Designing a minibinder against the antitoxin HicB

The target is the antitoxin HicB from Rothia dentocariosa.

Target sequence: MSIPREELYTYRVEWSEEDQEFVGTVAEFPSLSCLADSSLDALSGIQQVVLQAIGILGEEGKPVPEPYRLRQEPPTHSQDRFFGW

Starting binder: DEEIEELIIALIIIIRQAMSFLSRSEGSKGEAEKYKRKFNRQFNRYYNRLVRLVKEEEDEDEEFKEFLLNALEMFKNKFKKIIKILEEIIEKLQ

Co-folded model of the target and the binder:
């Protein structure tokens, strides 16, 4: 089983008024974050945190979260007019 | 529960990053001080949130909560030892 690349996760970088720093977060690991003096460093930092988290999960034989962008919802549009009935 | 497990992973990561920094012999004293502050800040954020979540957990008995809090104290003590070593290294840098 291939491990999802850390680049496929949904990252976000925002300024934190509370911390007076940029904070990098990742949707698939909601409790992980990285603070940095610049938005680029926050992004790089959170990606490094995710890479290490994947490594730890692998060492413990635990599943790694699937990136949200790769998840496929079941079709819910059987009434979809694209094809008629 | 998932949040607790993820925060434990975060603490492990910070400890591993700090240990890796010790082994690499980073350059200037200023740079090492910056990393020391960064590791302390990140560890405390994860640790304090994790302790709060464990104390506020209503679905677990008090004996299990106390077990978890004792385990977290062991993480804190390990991190303190790492920081003390880093401080000793910083004193030797220019």
């Amino acid at each position: 089983m291939s491990i999802p690349r850390e680049e496929l996760y949904t990252y976000r970088v925002e300024w934190s008024e509370e911390d007076q720093e940029f904070v990098g977060t990742v949707a698939e690991f909601p409790s992980l974050s990285c603070l940095a003096d610049s938005s680029l460093d926050a992004l790089s930092g959170i990606q490094q945190v995710v890479l290490q988290a994947i490594g730890i999960l692998g060492e413990e034989g635990k599943p790694v979260p699937e990136p949200y962008r790769l998840r496929q919802e079941p079709p819910t549009h059987s009434q979809d007019r694209f094809f008629g009935w | 529960d998932e949040e607790i497990e993820e925060l434990i992973i975060a603490l492990i990561i910070i400890i591993r990053q700090a240990m890796s920094f010790l082994s690499r012999s980073e350059g200037s004293k200023g740079e090492a001080e910056k990393y020391k502050r960064k590791f302390n800040r990140q560890f405390n954020r994860y640790y304090n949130r994790l302790v709060r979540l464990v104390k506020e957990e209503e679905d677990e008995d008090e004996e299990f909560k106390e077990f978890l809090l004792n385990a977290l104290e062991m993480f804190k003590n390990k991190f303190k030892k790492i920081i003390k070593i880093l401080e000793e290294i910083i004193e030797k840098l220019q």

All structures and binding effects described here are predicted by computer, and none has been measured.

1. What does p.Gln42Asn, in the binder's second helix, do to the starting design? Prediction: The calculation favors it, and this mutant becomes the running best. Gln42 hydrogen-bonds to the backbone of target Ser33, whereas Asn42 bonds to the backbone of target Leu35 and rests against that strand residue. The shorter amide probably fits the strand better. Binder Arg37, Arg41 and Arg45 also gain polar contacts, although Lys34 loses its salt bridge to target Asp37.

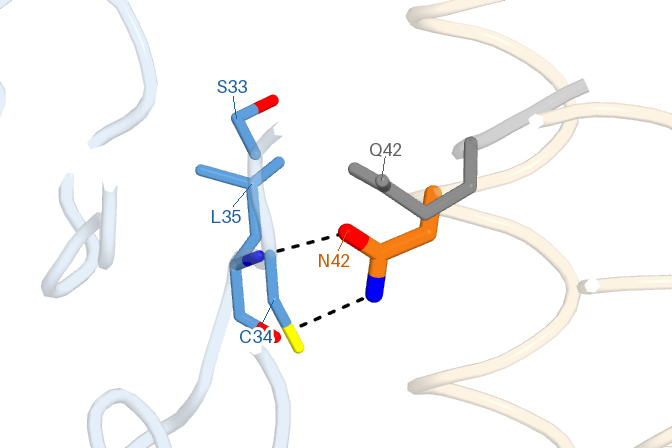
The p.Gln42Asn site, with the old side chain in gray, the new one in orange, and target Ser33, Cys34 and Leu35 in blue. Throughout, dashed lines are the polar contacts of just the one model drawn; the text goes by what most predictions agree on, which may be fewer bonds.

2. How do p.Ile13Val in the first helix and p.Glu63Asp in the third fare together? Prediction: Computed affinity rises, and both are carried forward. The smaller Val13 keeps isoleucine's contacts with target Val49 and Gln52 but gives up Ala53 and Ile56. Binder residue 63 has no lasting partner in either form. These contacts do not explain the gain, and neither replacement can be credited alone.

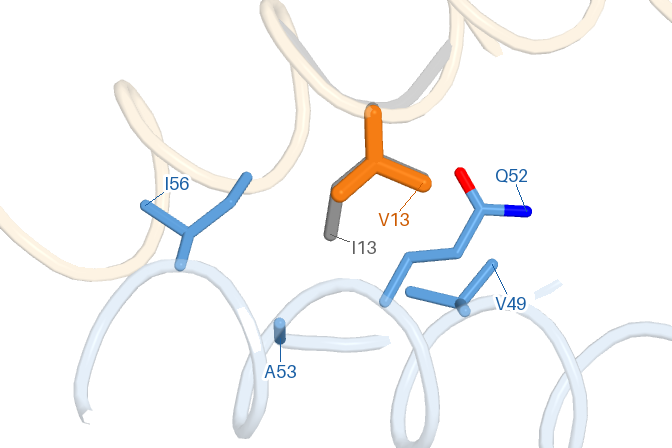
The p.Ile13Val site beside target Val49, Gln52, Ala53 and Ile56.

3. What follows when p.Asn42Met puts a flexible, nonpolar side chain against the target strand? Prediction: Modelled affinity falls sharply, so Asn42 stays. Methionine still touches target Leu35 but loses the backbone hydrogen bond and the contact with Cys34. Leaving that backbone without its polar partner is a likely cost.

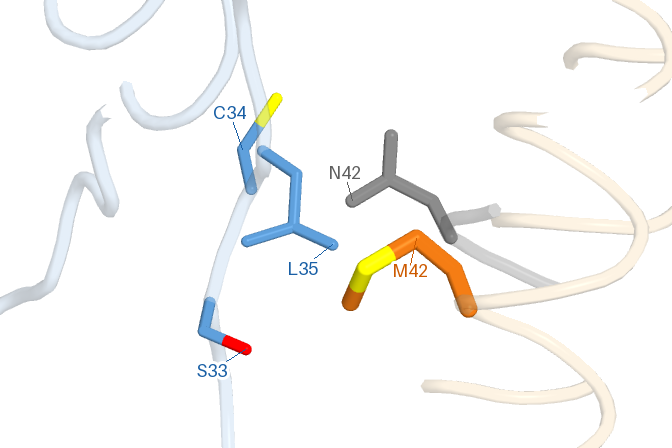
Target Ser33, Cys34 and Leu35 around p.Asn42Met.

4. What comes of pairing p.Arg45Tyr in the second helix with p.Asp61Glu in a loop? Prediction: The pair is disfavored by the calculation and dropped. Arg45 forms a salt bridge with target Asp19, hydrogen-bonds to Ser33 and lies against Leu35, while tyrosine only grazes the latter two. Binder residue 61 engages the target in neither form, so the lost arginine is the likelier cause, though this mutant does not isolate it.

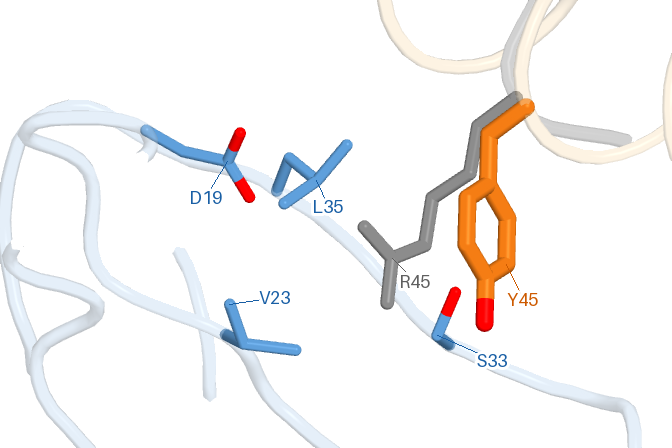
The p.Arg45Tyr site with target Asp19, Val23, Ser33 and Leu35.

5. How does the first helix respond to p.Ala10Lys? Prediction: Expected affinity falls steeply, and alanine is retained. Ala10 just brushes target Leu32, and a long, charged side chain may not fit there. The mutant cannot be placed reliably on the target, so no new contacts are available to support that inference.

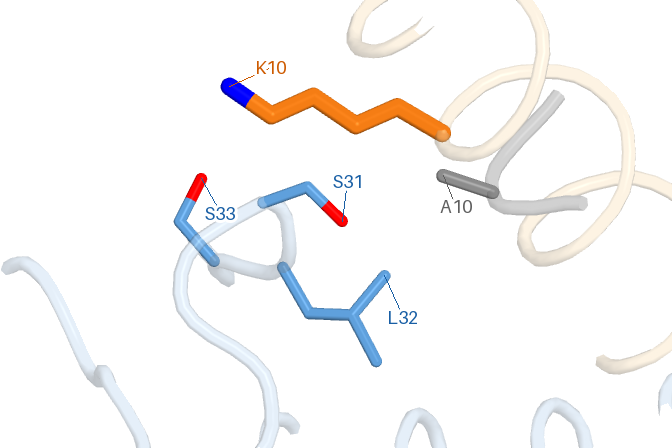
The p.Ala10Lys site near target Ser31, Leu32 and Ser33.

6. What is the effect of p.Tyr46Lys in the second helix? Prediction: The calculation strongly disfavors it, leaving the running best unchanged. Tyr46 hydrogen-bonds to the backbone of target Ser33. Lysine bonds to Ser33 and the Ser31 backbone and touches Leu32, but binder Lys34, Arg41 and Asn42 all lose contacts. Accommodating a charge here may disturb the way the helix sits.

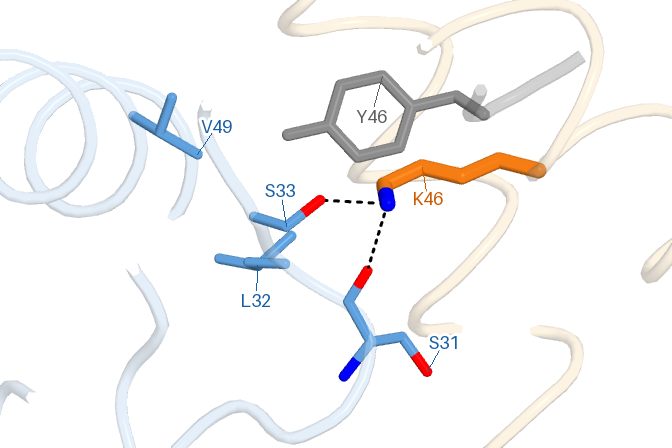
Target Ser31, Leu32, Ser33 and Val49 around p.Tyr46Lys.

7. What happens when p.Arg45Glu reverses a charge on the second helix? Prediction: There is a large fall in computed affinity, and Arg45 remains. Glutamate keeps the contact with target Leu35 but loses the links to Asp19 and Ser33, and binder Arg41 lets go of the Asp19 backbone. This acidic part of the target probably repels another carboxylate.

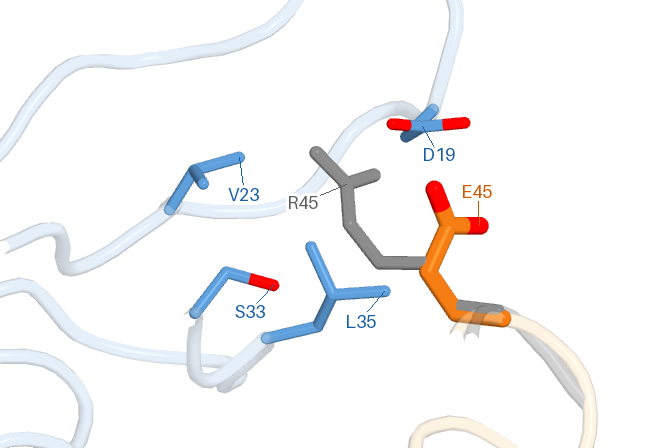
The p.Arg45Glu site with target Asp19, Val23, Ser33 and Leu35.

8. How does an aromatic ring, introduced by p.Asn42Phe, fare against the strand? Prediction: This mutant is heavily disfavored by the calculation and set aside. Phenylalanine spreads over target Ser33, Cys34 and Leu35 but cannot reproduce asparagine's backbone hydrogen bond, and binder Arg45 loses touch with Leu35. As with methionine, nonpolar contact seems a poor substitute for a well-placed amide.

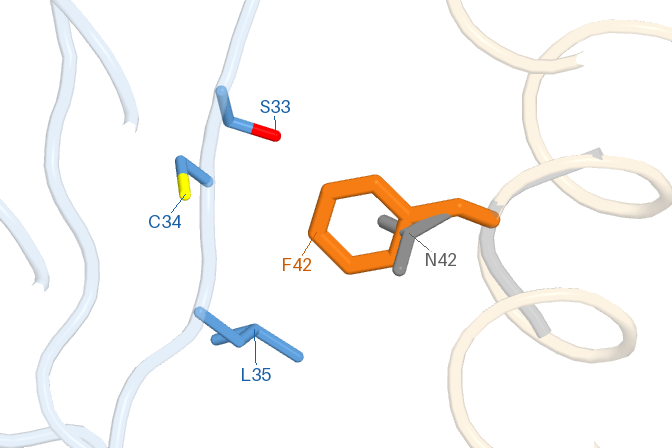
The p.Asn42Phe site with target Ser33, Cys34 and Leu35, the earlier binder superimposed on the new pose.

9. What does the same ring do one turn away, in p.Lys38Phe? Prediction: Modelled affinity rises, giving a new running best. Lys38 only skims target Leu35 and Asp41, whereas Phe38 settles against Cys34 and Ala36. The ring plausibly covers these small, nonpolar residues without sacrificing a polar bond at this position. Binder Gln17 does lose contact with target Gln52.

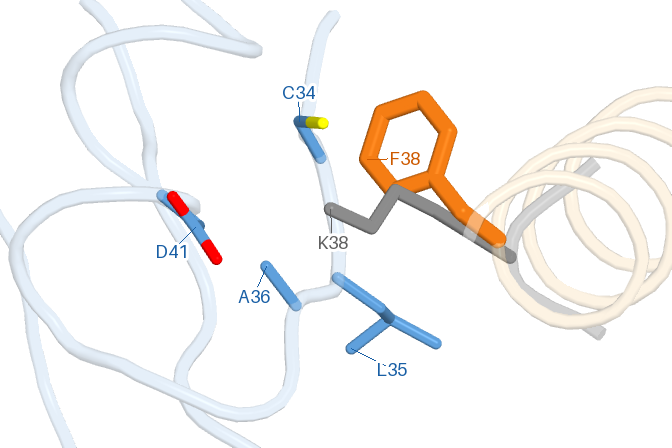
Target Cys34, Leu35, Ala36 and Asp41 around p.Lys38Phe.

10. What results from p.Leu53Glu in the second helix together with p.Asp61Glu in the loop? Prediction: The calculation disfavors the pair, and neither is kept. Neither binder position holds a contact with the target before or after, so the interface offers no explanation. Losing leucine might weaken the binder's own fold, but the loop replacement could also contribute.

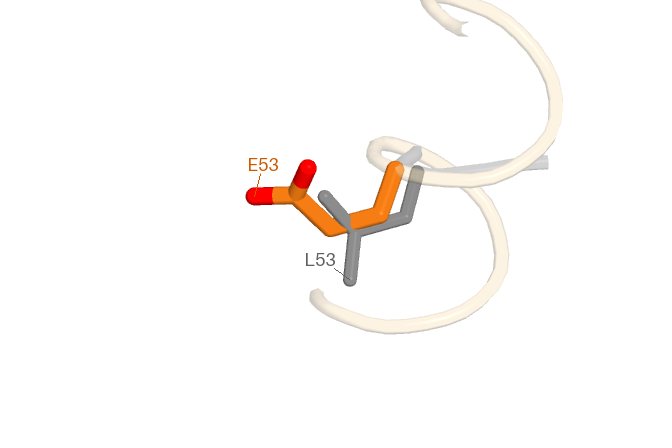
The p.Leu53Glu site, with no target residue near enough to draw.

11. How does p.Arg41Lys, an exchange of basic residues in the second helix, compare? Prediction: Expected affinity falls, so arginine stays. Lysine preserves both the hydrogen bond to the backbone of target Asp19 and the salt bridge to Glu21, and also leans on Glu21. However, binder Arg37 loses its own bridge to Glu21, which suggests that Arg41 better supports the shared network.

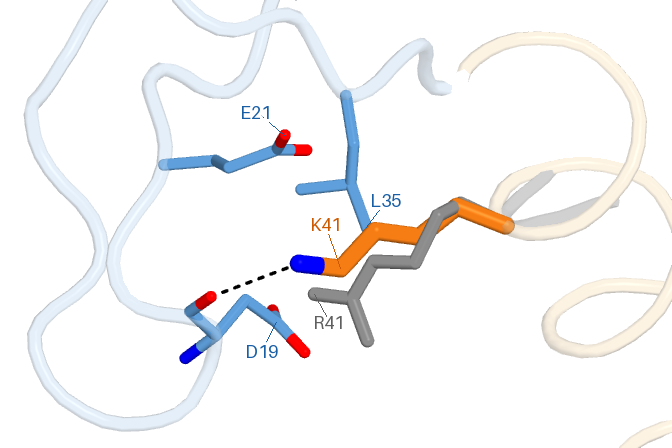
The p.Arg41Lys site beside target Asp19, Glu21 and Leu35.

12. What does p.Lys34Tyr do near the start of the second helix? Prediction: It is disfavored by the calculation and not adopted. The salt bridge to target Asp41 gives way to a hydrogen bond, with the ring lying against Asp37. Binder Arg37 also switches from target Glu21 to Asp37. A neutral hydroxyl apparently does not make up for the charge pair.

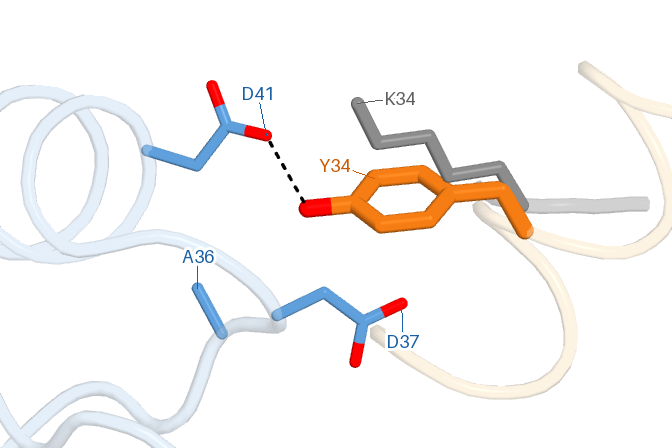
Target Ala36, Asp37 and Asp41 around p.Lys34Tyr.

13. And what of a short amide at that position, p.Lys34Asn? Prediction: Computed affinity falls a long way, and Lys34 is kept. Asparagine loses the bridge to target Asp41 and finds no stable partner. Binder Arg37 and Phe38 lose contacts too, while Arg16 and Gln17 gain some. Together with the tyrosine mutant, this suggests that both reach and positive charge matter here.

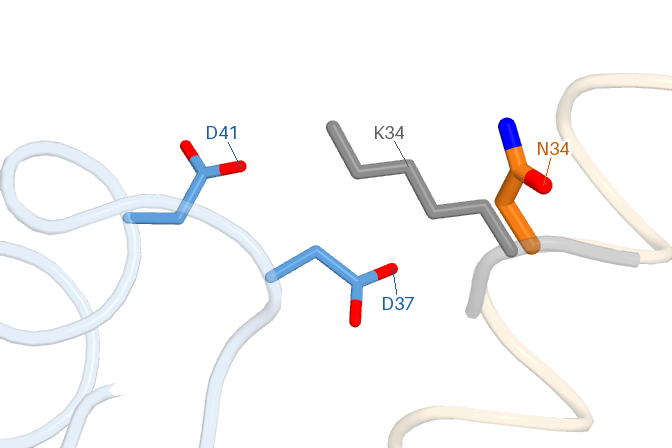
The p.Lys34Asn site with target Asp37 and Asp41.

14. What does p.Glu58Pro do in a binder loop? Prediction: Modelled affinity is essentially unchanged, and the running best keeps Glu58. Neither residue engages the target consistently, and the loop seems to tolerate proline's restricted backbone without benefiting from it.

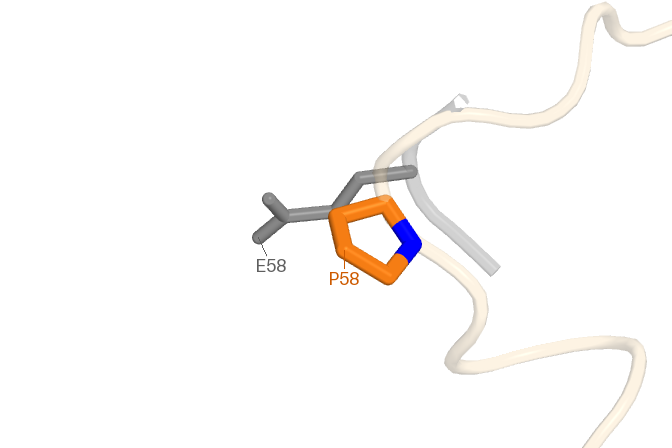
The p.Glu58Pro site, with no target residue within drawing range.

15. How does the charge reversal p.Glu5Arg play out in the first helix? Prediction: The calculation disfavors it, so Glu5 remains. Glutamate forms a salt bridge with target Lys62, despite lying near the similarly charged Glu60. Arginine pairs durably with neither, so the lost bridge probably outweighs any relief from repulsion.

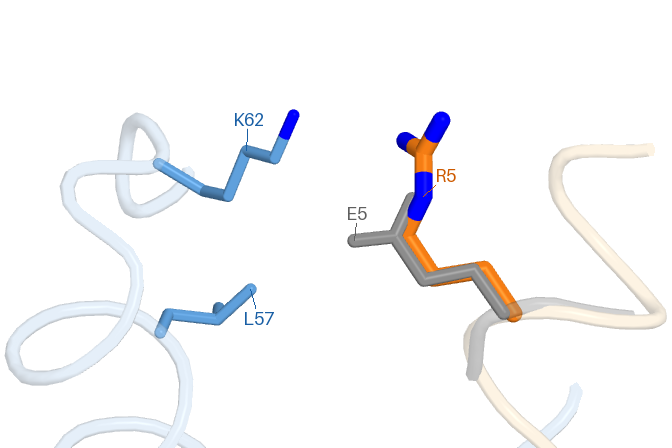
The p.Glu5Arg site near target Leu57 and Lys62.

16. What happens when p.Tyr46Thr shrinks a side chain on the second helix? Prediction: Expected affinity rises, and the mutant becomes the running best. Threonine gives up the hydrogen bond to the backbone of target Ser33 without gaining a partner, and binder Phe38 loses target Ala36. The contacts do not account for the gain. A small, neutral residue may simply fit more easily than tyrosine or lysine.

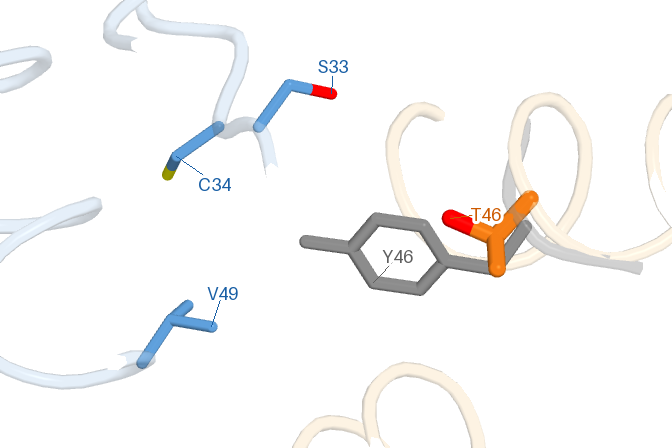
Target Ser33, Cys34 and Val49 around p.Tyr46Thr.

The best design overall carries p.Ile13Val, p.Lys38Phe, p.Gln42Asn, p.Tyr46Thr and p.Glu63Asp. The calculation favors it far above the start and models its interface with confidence.

Final binder: DEEIEELIIALIVIIRQAMSFLSRSEGSKGEAEKYKRFFNRNFNRTYNRLVRLVKEEEDEDEDFKEFLLNALEMFKNKFKKIIKILEEIIEKLQ

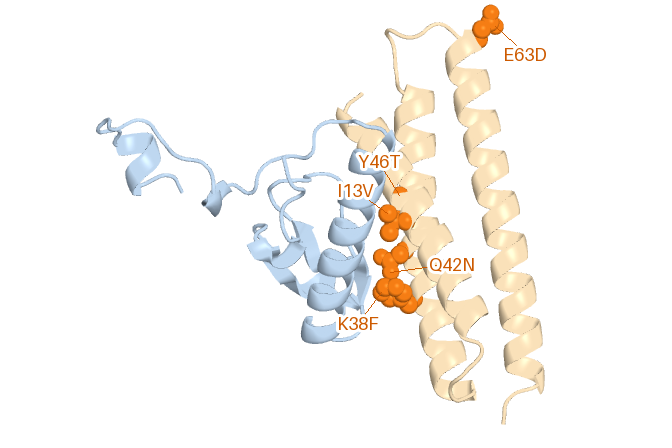
The whole final complex, with the target pale blue, the binder pale orange, and side chains that differ from the start as orange spheres.

The predictions favor a binder that meets HicB with two helices. On the first, Glu5 pairs with target Lys62, Glu6 hydrogen-bonds to Ser31, and the nonpolar Ile9, Ile12 and Val13 cover the target helix from Val49 to Leu57. On the second, long basic side chains meet the target's acids: Lys34 with Asp41, Arg37 and Arg41 with Glu21, and Arg45 with Asp19. Among these, the calculation prefers phenylalanine at 38 against target Cys34, a short amide at 42 for the Leu35 backbone, and a small, neutral threonine at 46. It disfavors lysine at binder positions 10, 41 and 46, bulky nonpolar residues at 42, loss of the charge at 34, and charge reversal at 5 or 45.